User: The target is a bacterial CHAD domain-containing protein: MSAAEPGQAVRQRALQECRSITAALSFTDDPHASIHAARKAIRRLRALLGLVQHPALDLEDADRRLQRLGDSLSDLRDAHVVVRAAVYLQDSHAADAWPAIIARLTQRRDRLLQQSLQRDPGFERRLRRVVIVQEQLAAQPWAKLRRSALRSNLERSQRRAEKAAQRASDDGGAEAIHRWRRKVRRLRMQLDVAHALHLHAGKRQASAGDAKALHRLSDALGQQQDLQLLHNLVRAMPAAHGKARVLEQLRNAQHAG

The starting minibinder is: PLLFLLDDGDLEEWFEENIIFFAITISRYEERGIDVEEYKRKMRELLKKIGFTDEQIDEILGV

Backbone model:
């Protein structure tokens, strides 16, 4: 691939992510793992579309369709995540109410999935949305992309992440921190594409160290949003023996981390 | 800190993303003459609030 023509590689990566979304939504195995994989593929594709913004490319409608598709899966993903969080916290053996809470969360998760399948059998409408996006992206004039446009878009994403970090520092609230994490994640996905295209983001690249060891050490940090969702759901449940202790454990877990 | 294993890829990505983000940001601020030590102090407080350990924050900020 020549240094002046990133468009073919970008096109192939975009279409590959569309295929990944389609495969995930076709439910060949565990539906919750499939929904998770679909959401990650949507996120990667949207990050790619942000990286390759260019006046000659009309990507706005495809991005909006991907956003709506991801949003349509978020309740299903969240319902599963809170079940897993509750199971993890049950291992503390701190409250008798956990088995009943897990059962209710599991019933809620299963009902939400069944309702979604009733409204969209086989996820056929969602799959048609992916086909539309795939056709829109395949038709773009990718040959007009140049490495300088990608560098400019990376610079913009870096500034947005810097601004979000400053807002999170000033505000300190969960929403500001969540927004900052989303900007950093998007930037990282864009840097992954840029690295694959041999496009340097600046004069130097940080060393990540041993990625596997670092991945294991970082497991706790992404769970604050999931803990808040679990806390809200438990608070809304009918009164039950041991519920107050579970709510205390959730508060403690949210503040300890 | 409480450990959740529900989404290992996202969690591992978050730590690596912070290392990369701050390495780039600090380099940019050094080039612009910004007081990077003050910036690091501010960001350490934010990273502590999120739940990173001091060792993790040292790695994230390149200390």
């Amino acid at each position: 691939m020549s240094a002046a023509e990133p468009g073919q590689a970008v096109r192939q990566r975009a279409l590959q992510e569309c295929r990944s979304i389609t495969a995930a939504l076709s439910f060949t195995d565990d539906p919750h793992a499939s929904i998770h994989a679909a959401r990650k593929a949507i996120r990667r594709l949207r990050a790619l579309l942000g990286l390759v913004q260019h006046p000659a490319l009309d990507l706005e409608d495809a991005d909006r369709r991907l956003q709506r598709l991801g949003d349509s899966l978020s309740d299903l993903r969240d319902a599963h995540v809170v079940v897993r969080a509750a199971v993890y916290l049950q291992d503390s053996h701190a409250a008798d109410a956990w088995p009943a809470i897990i059962a209710r969360l599991t019933q809620r998760r299963d009902r939400l999935l069944q309702q979604s399948l009733q409204r969209d059998p086989g996820f056929e409408r969602r799959l048609r949305r992916v086909v539309i996006v795939q056709e829109q992206l395949a038709a773009q004039p990718w040959a007009k992309l140049r490495r300088s446009a990608l560098r400019s878009n990376l610079e913009r994403s870096q500034r947005r992440a810097e601004k979000a970090a400053q807002r999170a520092s000033d505000d300190g609230g969960a929403e500001a921190i969540h927004r900052w994490r989303r900007k950093v994640r998007r930037l990282r996905m864009q840097l992954d594409v840029a690295h694959a295209l041999h496009l340097h983001a600046g004069k130097r690249q940080a060393s990540a160290g041993d990625a596997k060891a670092l991945h294991r050490l970082s497991d706790a940090l992404g769970q604050q949003q999931d803990l808040q969702l679990l806390h809200n759901l438990v608070r809304a449940m009918p009164a039950a023996h041991g519920k107050a202790r579970v709510l205390e454990q959730l508060r403690n877990a949210q503040h300890a981390g | 800190p409480l450990l959740f294993l529900l989404d290992d890829g996202d969690l591992e990505e978050w730590f690596e993303e912070n290392i990369i983000f701050f390495a780039i940001t600090i380099s940019r601020y050094e080039e612009r003459g910004i007081d990077v030590e003050e910036y690091k102090r501010k960001m350490r407080e934010l990273l502590k609030k999120i739940g990173f350990t001091d060792e993790q924050i040292d790695e994230i900020l390149g200390v």

Model: Every structure and outcome here is a computed prediction, with no binding measurements behind it.

User: Sort the binder mutant F4G, G9A, E17Y, R28N into one of three bins: stronger, weaker, or no change.

Model: Much weaker, by prediction. In the parent sequence, F4 rests against target A85, Y88, Q223 and L227, while E17 forms a salt bridge with target R188, and R28 with target E155 and E162. The mutant has no reliable placement, plausibly because the F4 ring and both charges disappear together. The parent stays.

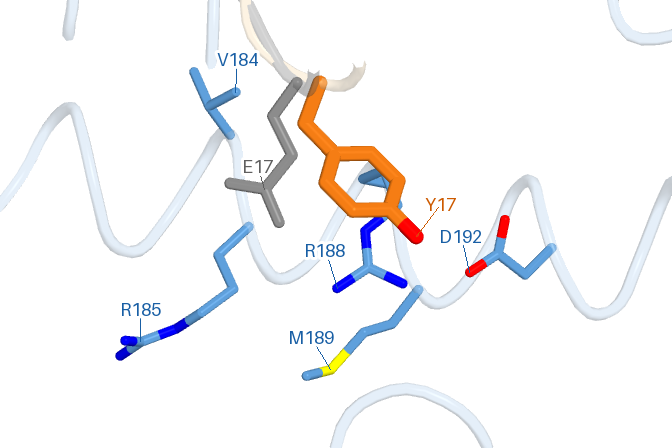
E17Y is overlaid on the parent's pose near target R185 and R188, with the old side chain gray, the new one orange and target residues blue. Dashes in these pictures mark polar contacts in a single prediction; a bond that most other predictions lack is treated as absent in the text.

User: Do F4M, F22W and I50R leave binding unchanged?

Model: No, predicted binding falls sharply. The parent's F22 and I50 both lean on target W180, with I50 also reaching I177. Arginine would bring charge into that hydrophobic patch and tryptophan extra bulk, which may explain why no clear binding mode emerges. None is kept.

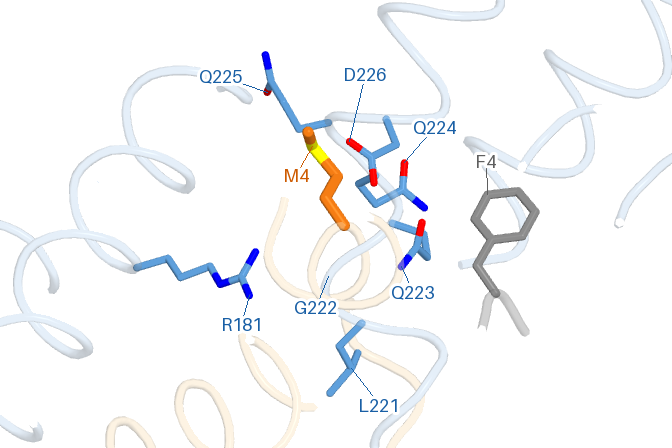
F4M is overlaid on the parent's pose near target G222 and Q223.

User: Can L11V, E12N, F15H and E17G be regarded as beneficial for engaging the target?

Model: No, they are predicted to be detrimental and are dropped. Binder L11, E12 and F15 only graze the target, whereas E17 pairs with target R188. Glycine removes that acid and tends to destabilize helices, making it a reasonable suspect, though the mutant's placement is uncertain.

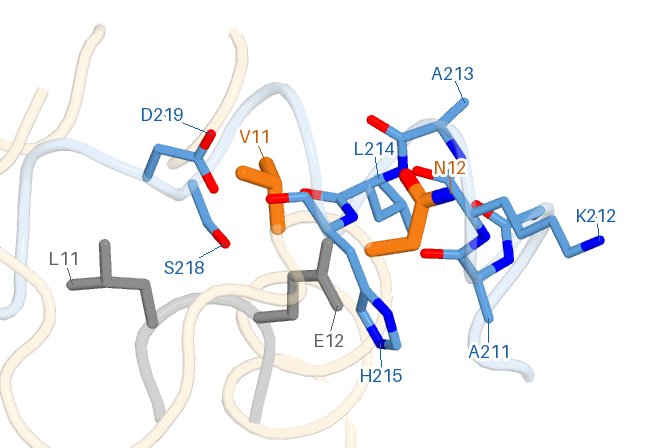
L11V and E12N are overlaid on the parent's pose near target H215 and S218.

User: Tell me what L6F, Y39L and E59Q do to affinity.

Model: They greatly lower predicted affinity, so the parent stands. Binder L6 sits against target Q223, Y39 brushes target A165, and E59 has no lasting partner. With no dependable pose for the mutant, these modest contacts don't explain so large a drop.

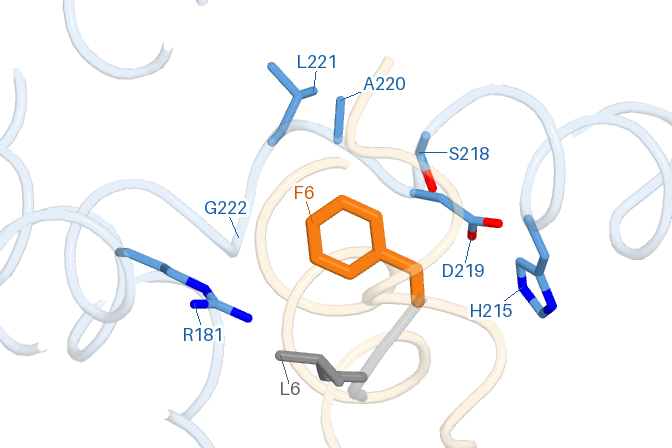
L6F is overlaid on the parent's pose near target S218 and G222.

User: Is L11A, E13D, F21I a stronger binder, a weaker one, or the same?

Model: A far weaker one in the prediction, and it is discarded. On the binder's first helix, F21 nestles among target Q158, A161, E162, A165, W180 and V184, and E13 pairs with target R188. The new contacts are unresolved, but isoleucine probably cannot fill the ring's space, and aspartate has less reach.

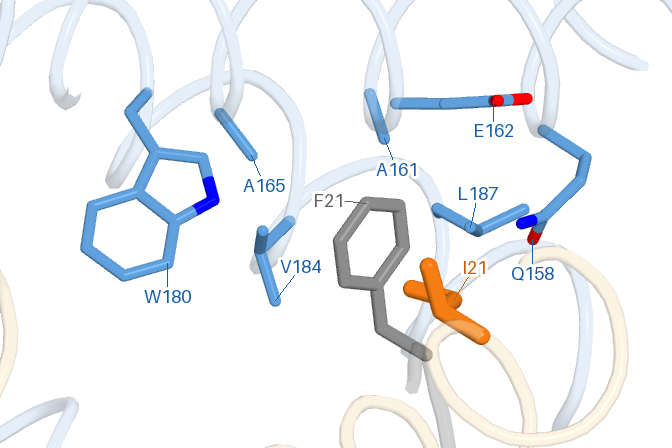
F21I is shown beside target A161, W180 and V184.

User: Is binding unchanged by W14D, I24L and Y39W?

Model: No, modelled binding drops steeply, and the parent remains. Binder W14 lies against target W180, R181, V184 and L221, I24 meets target Q158, and Y39 is peripheral. Replacing a broad aromatic ring with a small acid seems the likeliest cost, although no trustworthy pose confirms it.

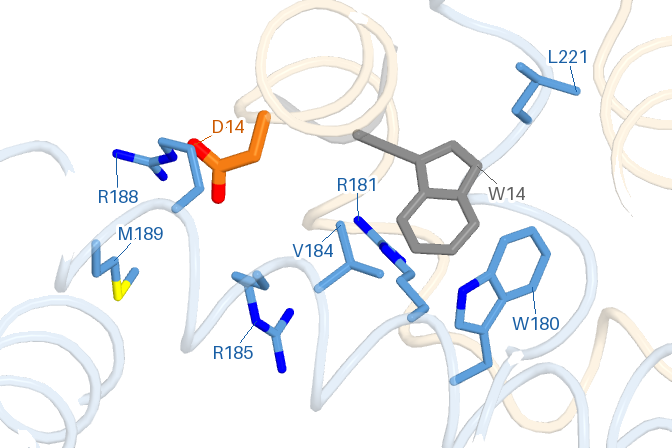
W14D is overlaid on the parent's pose near target W180, R181 and V184.

User: Do L2F, L3V, L5H and K49H benefit engagement?

Model: No, they are predicted to be very detrimental and are left behind. The binder's loop leucines at these positions make little or no contact, while K49 hydrogen-bonds to the backbone of target G172. Histidine may be too short for that bond, but the mutant cannot be placed well enough to tell.

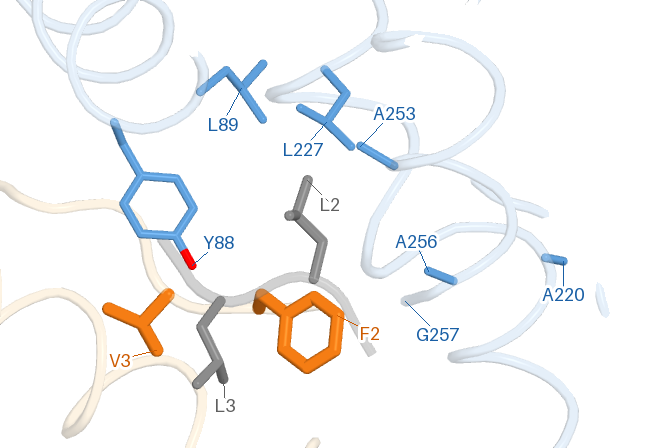
L2F and L3V are shown with target Y88, A220 and L227.

User: What do Y29K, E30A and L46F do to affinity?

Model: They lower computed affinity and are not retained. Binder Y29 rests on target E162, but K29 finds no stable partner despite its complementary charge. Position 30 stays uninvolved. F46 keeps L46's contacts with target A168, S169 and W180 but loses I177, as does binder I50. The rigid ring perhaps fits this patch less well than leucine.

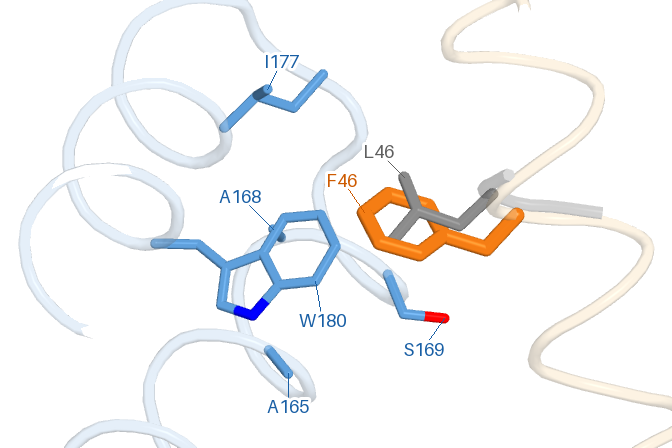
L46F is shown with target A168, S169, I177 and W180.

User: Which bin takes L11N, F22Y, I50L: stronger, weaker, or no change?

Model: Weaker, by a wide predicted margin, so the parent holds. Binder L11 is marginal, but F22 and I50 both touch target W180. That patch may be sensitive even to an added hydroxyl or a shifted branch, though the mutant's geometry is unsettled.

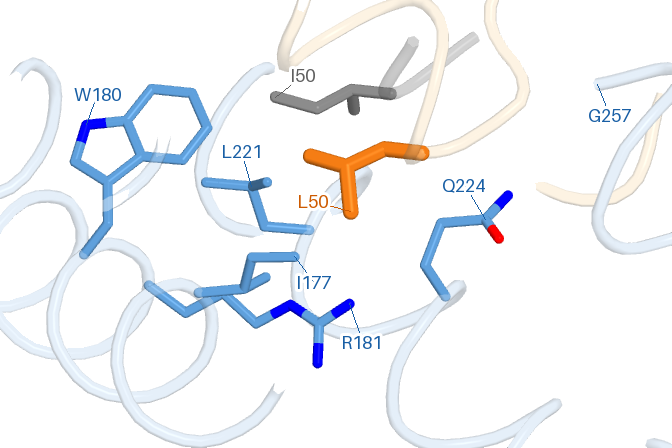
I50L is shown with target I177, W180 and L221.

User: Does binding stay the same with E12D, F22M and E30F?

Model: No, it is expected to fall a long way, and the mutant is set aside without a convincing pose. Binder E12 skims the target and E30 has no regular contact. That points tentatively to the loss of F22's aromatic packing against target W180.

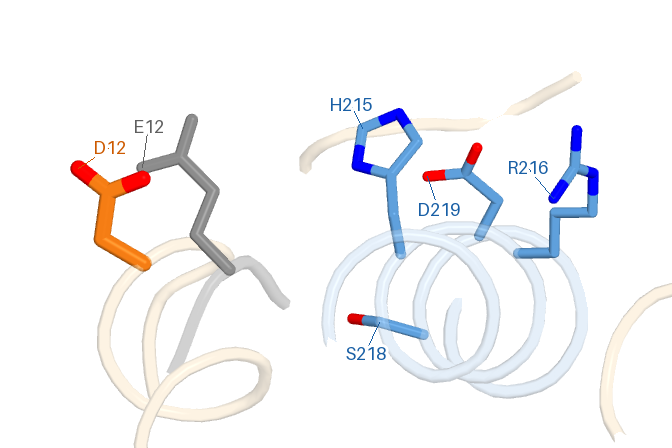
E12D is shown near target R216 and S218.

User: Are L5K, F22I, I24E and E30D beneficial?

Model: No, the prediction is unfavorable, and none carries forward. Binder F22 again loses the ring that meets target W180, I24 beside target Q158 becomes charged, and L5K puts a positive charge near target R84. Any of these could hurt more than changing the unengaged E30, but the new arrangement is uncertain.

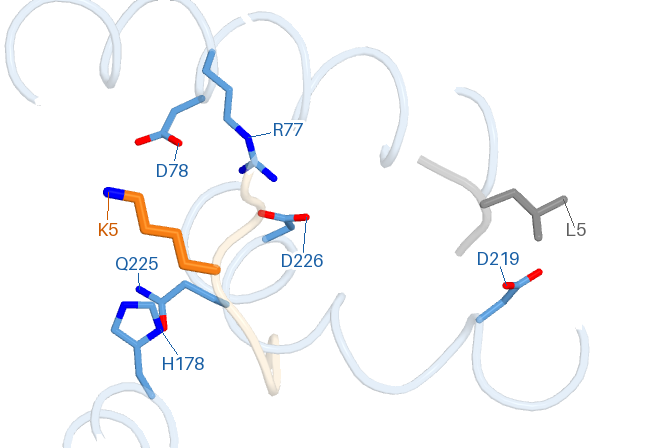
L5K is overlaid on the parent's pose near target R77 and D78.

User: Tell me how L11K, E12Q, E13W and F21M affect affinity.

Model: They lower predicted affinity severely, leaving the parent in place. Binder L11 and E12 hardly touch the target. However, tryptophan cannot replace E13's salt bridge to target R188, and methionine lacks the flat face F21 offers target W180 and V184. Without a reliable pose, either explanation is an inference.

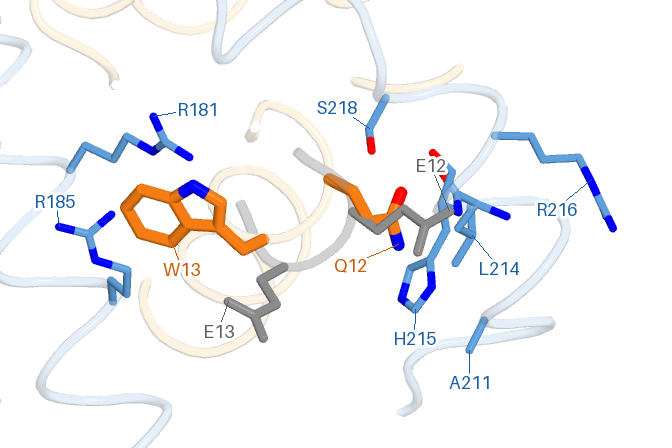
E13W and E12Q are overlaid on the parent's pose near target R185 and H215.

User: Sort L2F, L6S, E13D, L46M as stronger, weaker, or unchanged.

Model: Weaker, as modelled, and not adopted. Binder L2 makes only glancing contact, but L6 meets target Q223, E13 pairs with target R188, and L46 fits against target I177 and W180. Shorter or more flexible replacements might loosen these contacts, though where the mutant sits is unclear.

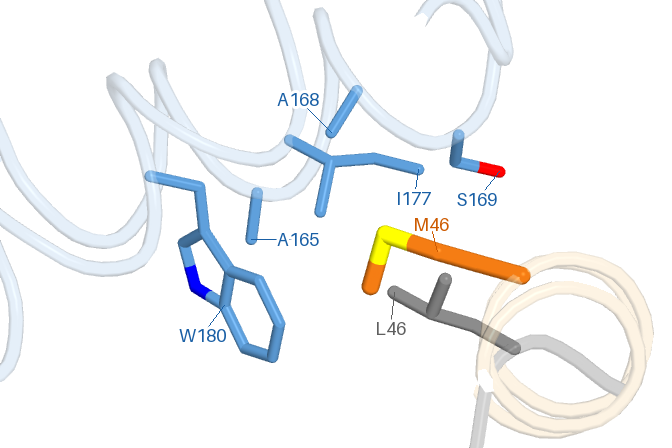
L46M is shown with target A168, I177 and W180.

User: Do L11H, I19L, K42D and I50L leave binding as it is?

Model: No, predicted binding goes down heavily, and the parent continues. Binder L11 and I19 are on the fringe, K42 hydrogen-bonds to target Q166, and I50 contacts target I177 and W180. No firm pose emerges, but a short acid probably substitutes poorly for lysine, and I50L again accompanies a loss.

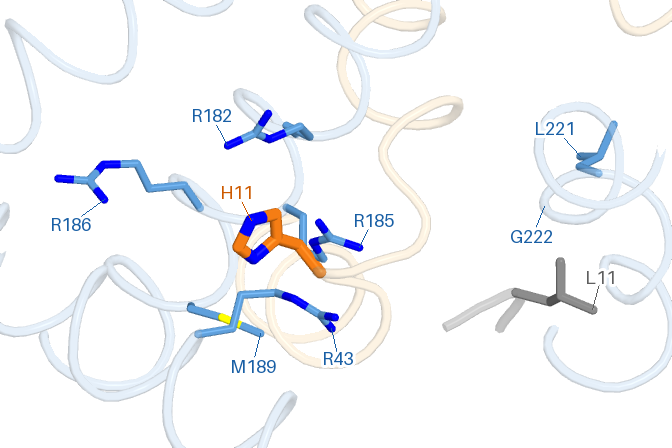
L11H is overlaid on the parent's pose near target R182 and R185.

User: Can L2F, L11P, E17D and I20V be regarded as beneficial?

Model: Yes, they are predicted to be beneficial, and this mutant becomes the parent sequence. The binder shifts, and D17 keeps the salt bridge to target R188 while adding one to R181. F2 and P11 have no persistent contacts, and V20 just brushes target L191. Elsewhere, binder D8 and I24 gain packing on target R39 and L191 respectively, while E13 loses its bridge to target R188. Retaining an acid at 17, unlike tyrosine or glycine, plausibly suits this arginine-rich surface, but the credit belongs to the whole set.

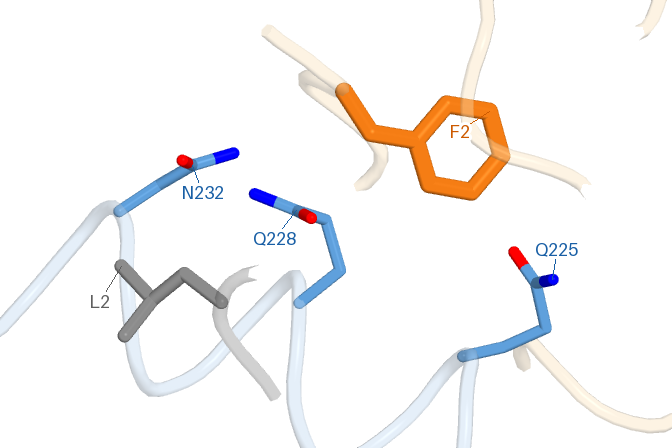
L2F is shown near target Q225 and Q228, with the old binder overlaid on the new pose.

User: What happens to affinity with F2Y, P11A and F15H?

Model: Predicted affinity falls, so these are not kept. Binder Y2 gains contact with target G222, Q223 and Q224, A11 grazes the surface, and H15 rests on target L217 as F15 does. The pose moves, restoring E13's bridge to target R188 and adding loop packing, but binder D8 loses its salt bridges to target R39 and R43. Those losses may outweigh the gains.

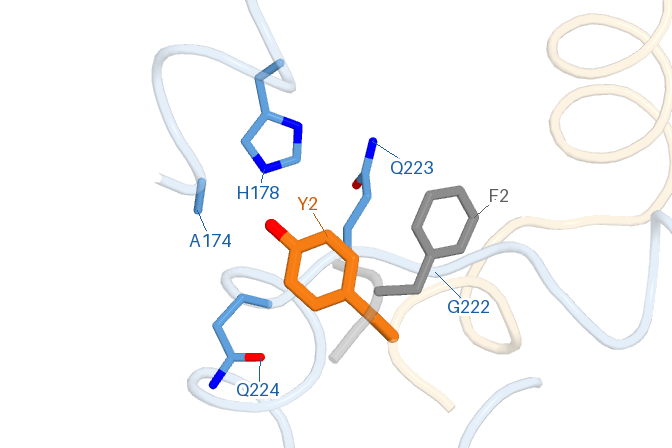
F2Y is shown near target G222, Q223 and Q224, with the old binder overlaid on the new pose.

User: Where does N18L, E45K, D54E belong: stronger, weaker, or no change?

Model: Much stronger, by prediction, and it becomes the parent sequence. Binder N18 scarcely reaches target W180 and V184, whereas L18 packs against W180. Positions 45 and 54 lack steady contacts before and after. As the pose adjusts, binder L3 and L6 gain packing on target D219 and G222 respectively, and D8 gains a backbone hydrogen bond with target R185. D8's packing on target R39 and D17's bridge to target R181 go. A nonpolar side chain beside tryptophan is the likeliest benefit, though N18L is never tested alone.

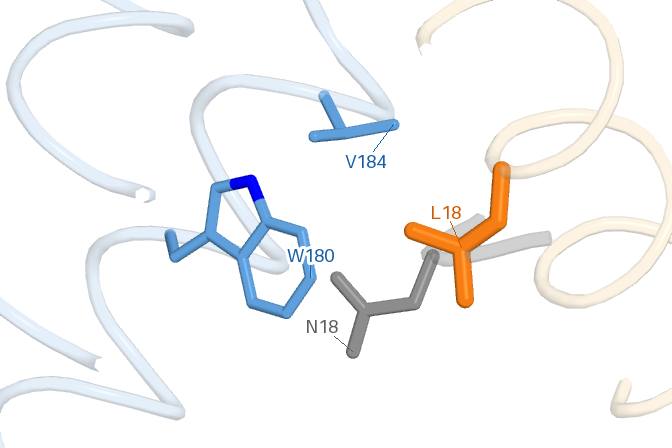
N18L is shown beside target W180 and V184.

User: Do L6N, T25I and E59R leave binding unchanged?

Model: No, computed binding goes down, and the parent is retained. Binder L6 lies against target G222, Q223 and D226, while N6 makes only faint contacts elsewhere. I25 still touches target E162 but lacks the hydroxyl for T25's hydrogen bond to target Q158. Position 59 loses a slight touch on target L214. In the shifted pose, binder F2 also leaves target Y88, Q223 and L227, suggesting a wider loosening of the loop.

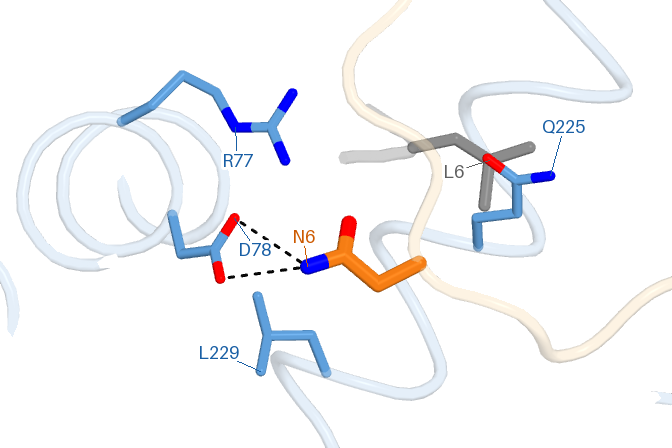
L6N is shown near target R77, D78 and Q225, with the old binder overlaid on the new pose.

User: Which design is best overall?

Model: The one carrying L2F, L11P, E17D, N18L, I20V, E45K and D54E. It is predicted to bind far better than the start, with a confidently modelled interface: PFLFLLDDGDPEEWFEDLIVFFAITISRYEERGIDVEEYKRKMRKLLKKIGFTEEQIDEILGV

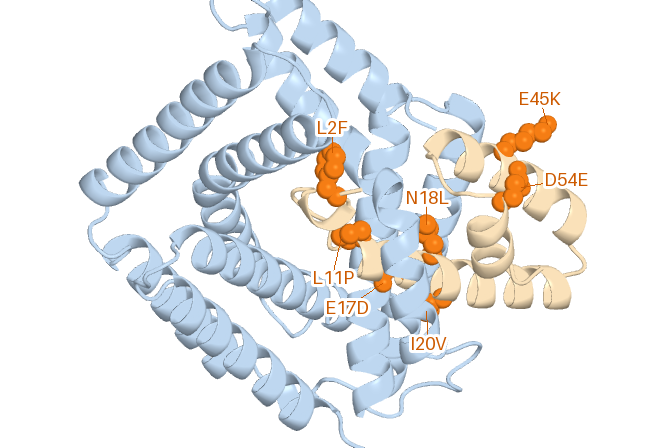
The final complex has the target pale blue, the binder pale orange and the side chains that differ from the start as orange spheres.

User: What does this target want from a binder?

Model: The predictions favor a closely fitted hydrophobic cluster around target W180, made of aromatic F21 and F22 and aliphatic L18, L46 and I50 on the binder, with W14 nearby on target R181. In the binder's opening loop, nonpolar F2 and L6 cover the surface around target Q223.

Around these, they favor complementary charges. Binder acids D7, D8, E13 and D17 face the target's basic R39, K40, R77 and R188, while binder R28 pairs with target E155 and E162. Binder T25, K42 and K49 supply hydrogen bonds to target Q158, Q166 and the G172 backbone respectively.

Because the mutations come in groups, individual preferences remain inferences. The predictions argue against removing the rings at binder positions 14 and 21, altering F22, L46 or I50 even conservatively, losing the acid at 17, or making position 6 polar. They also favor judging the whole interface, since new contacts in one place can come with lost salt bridges in another.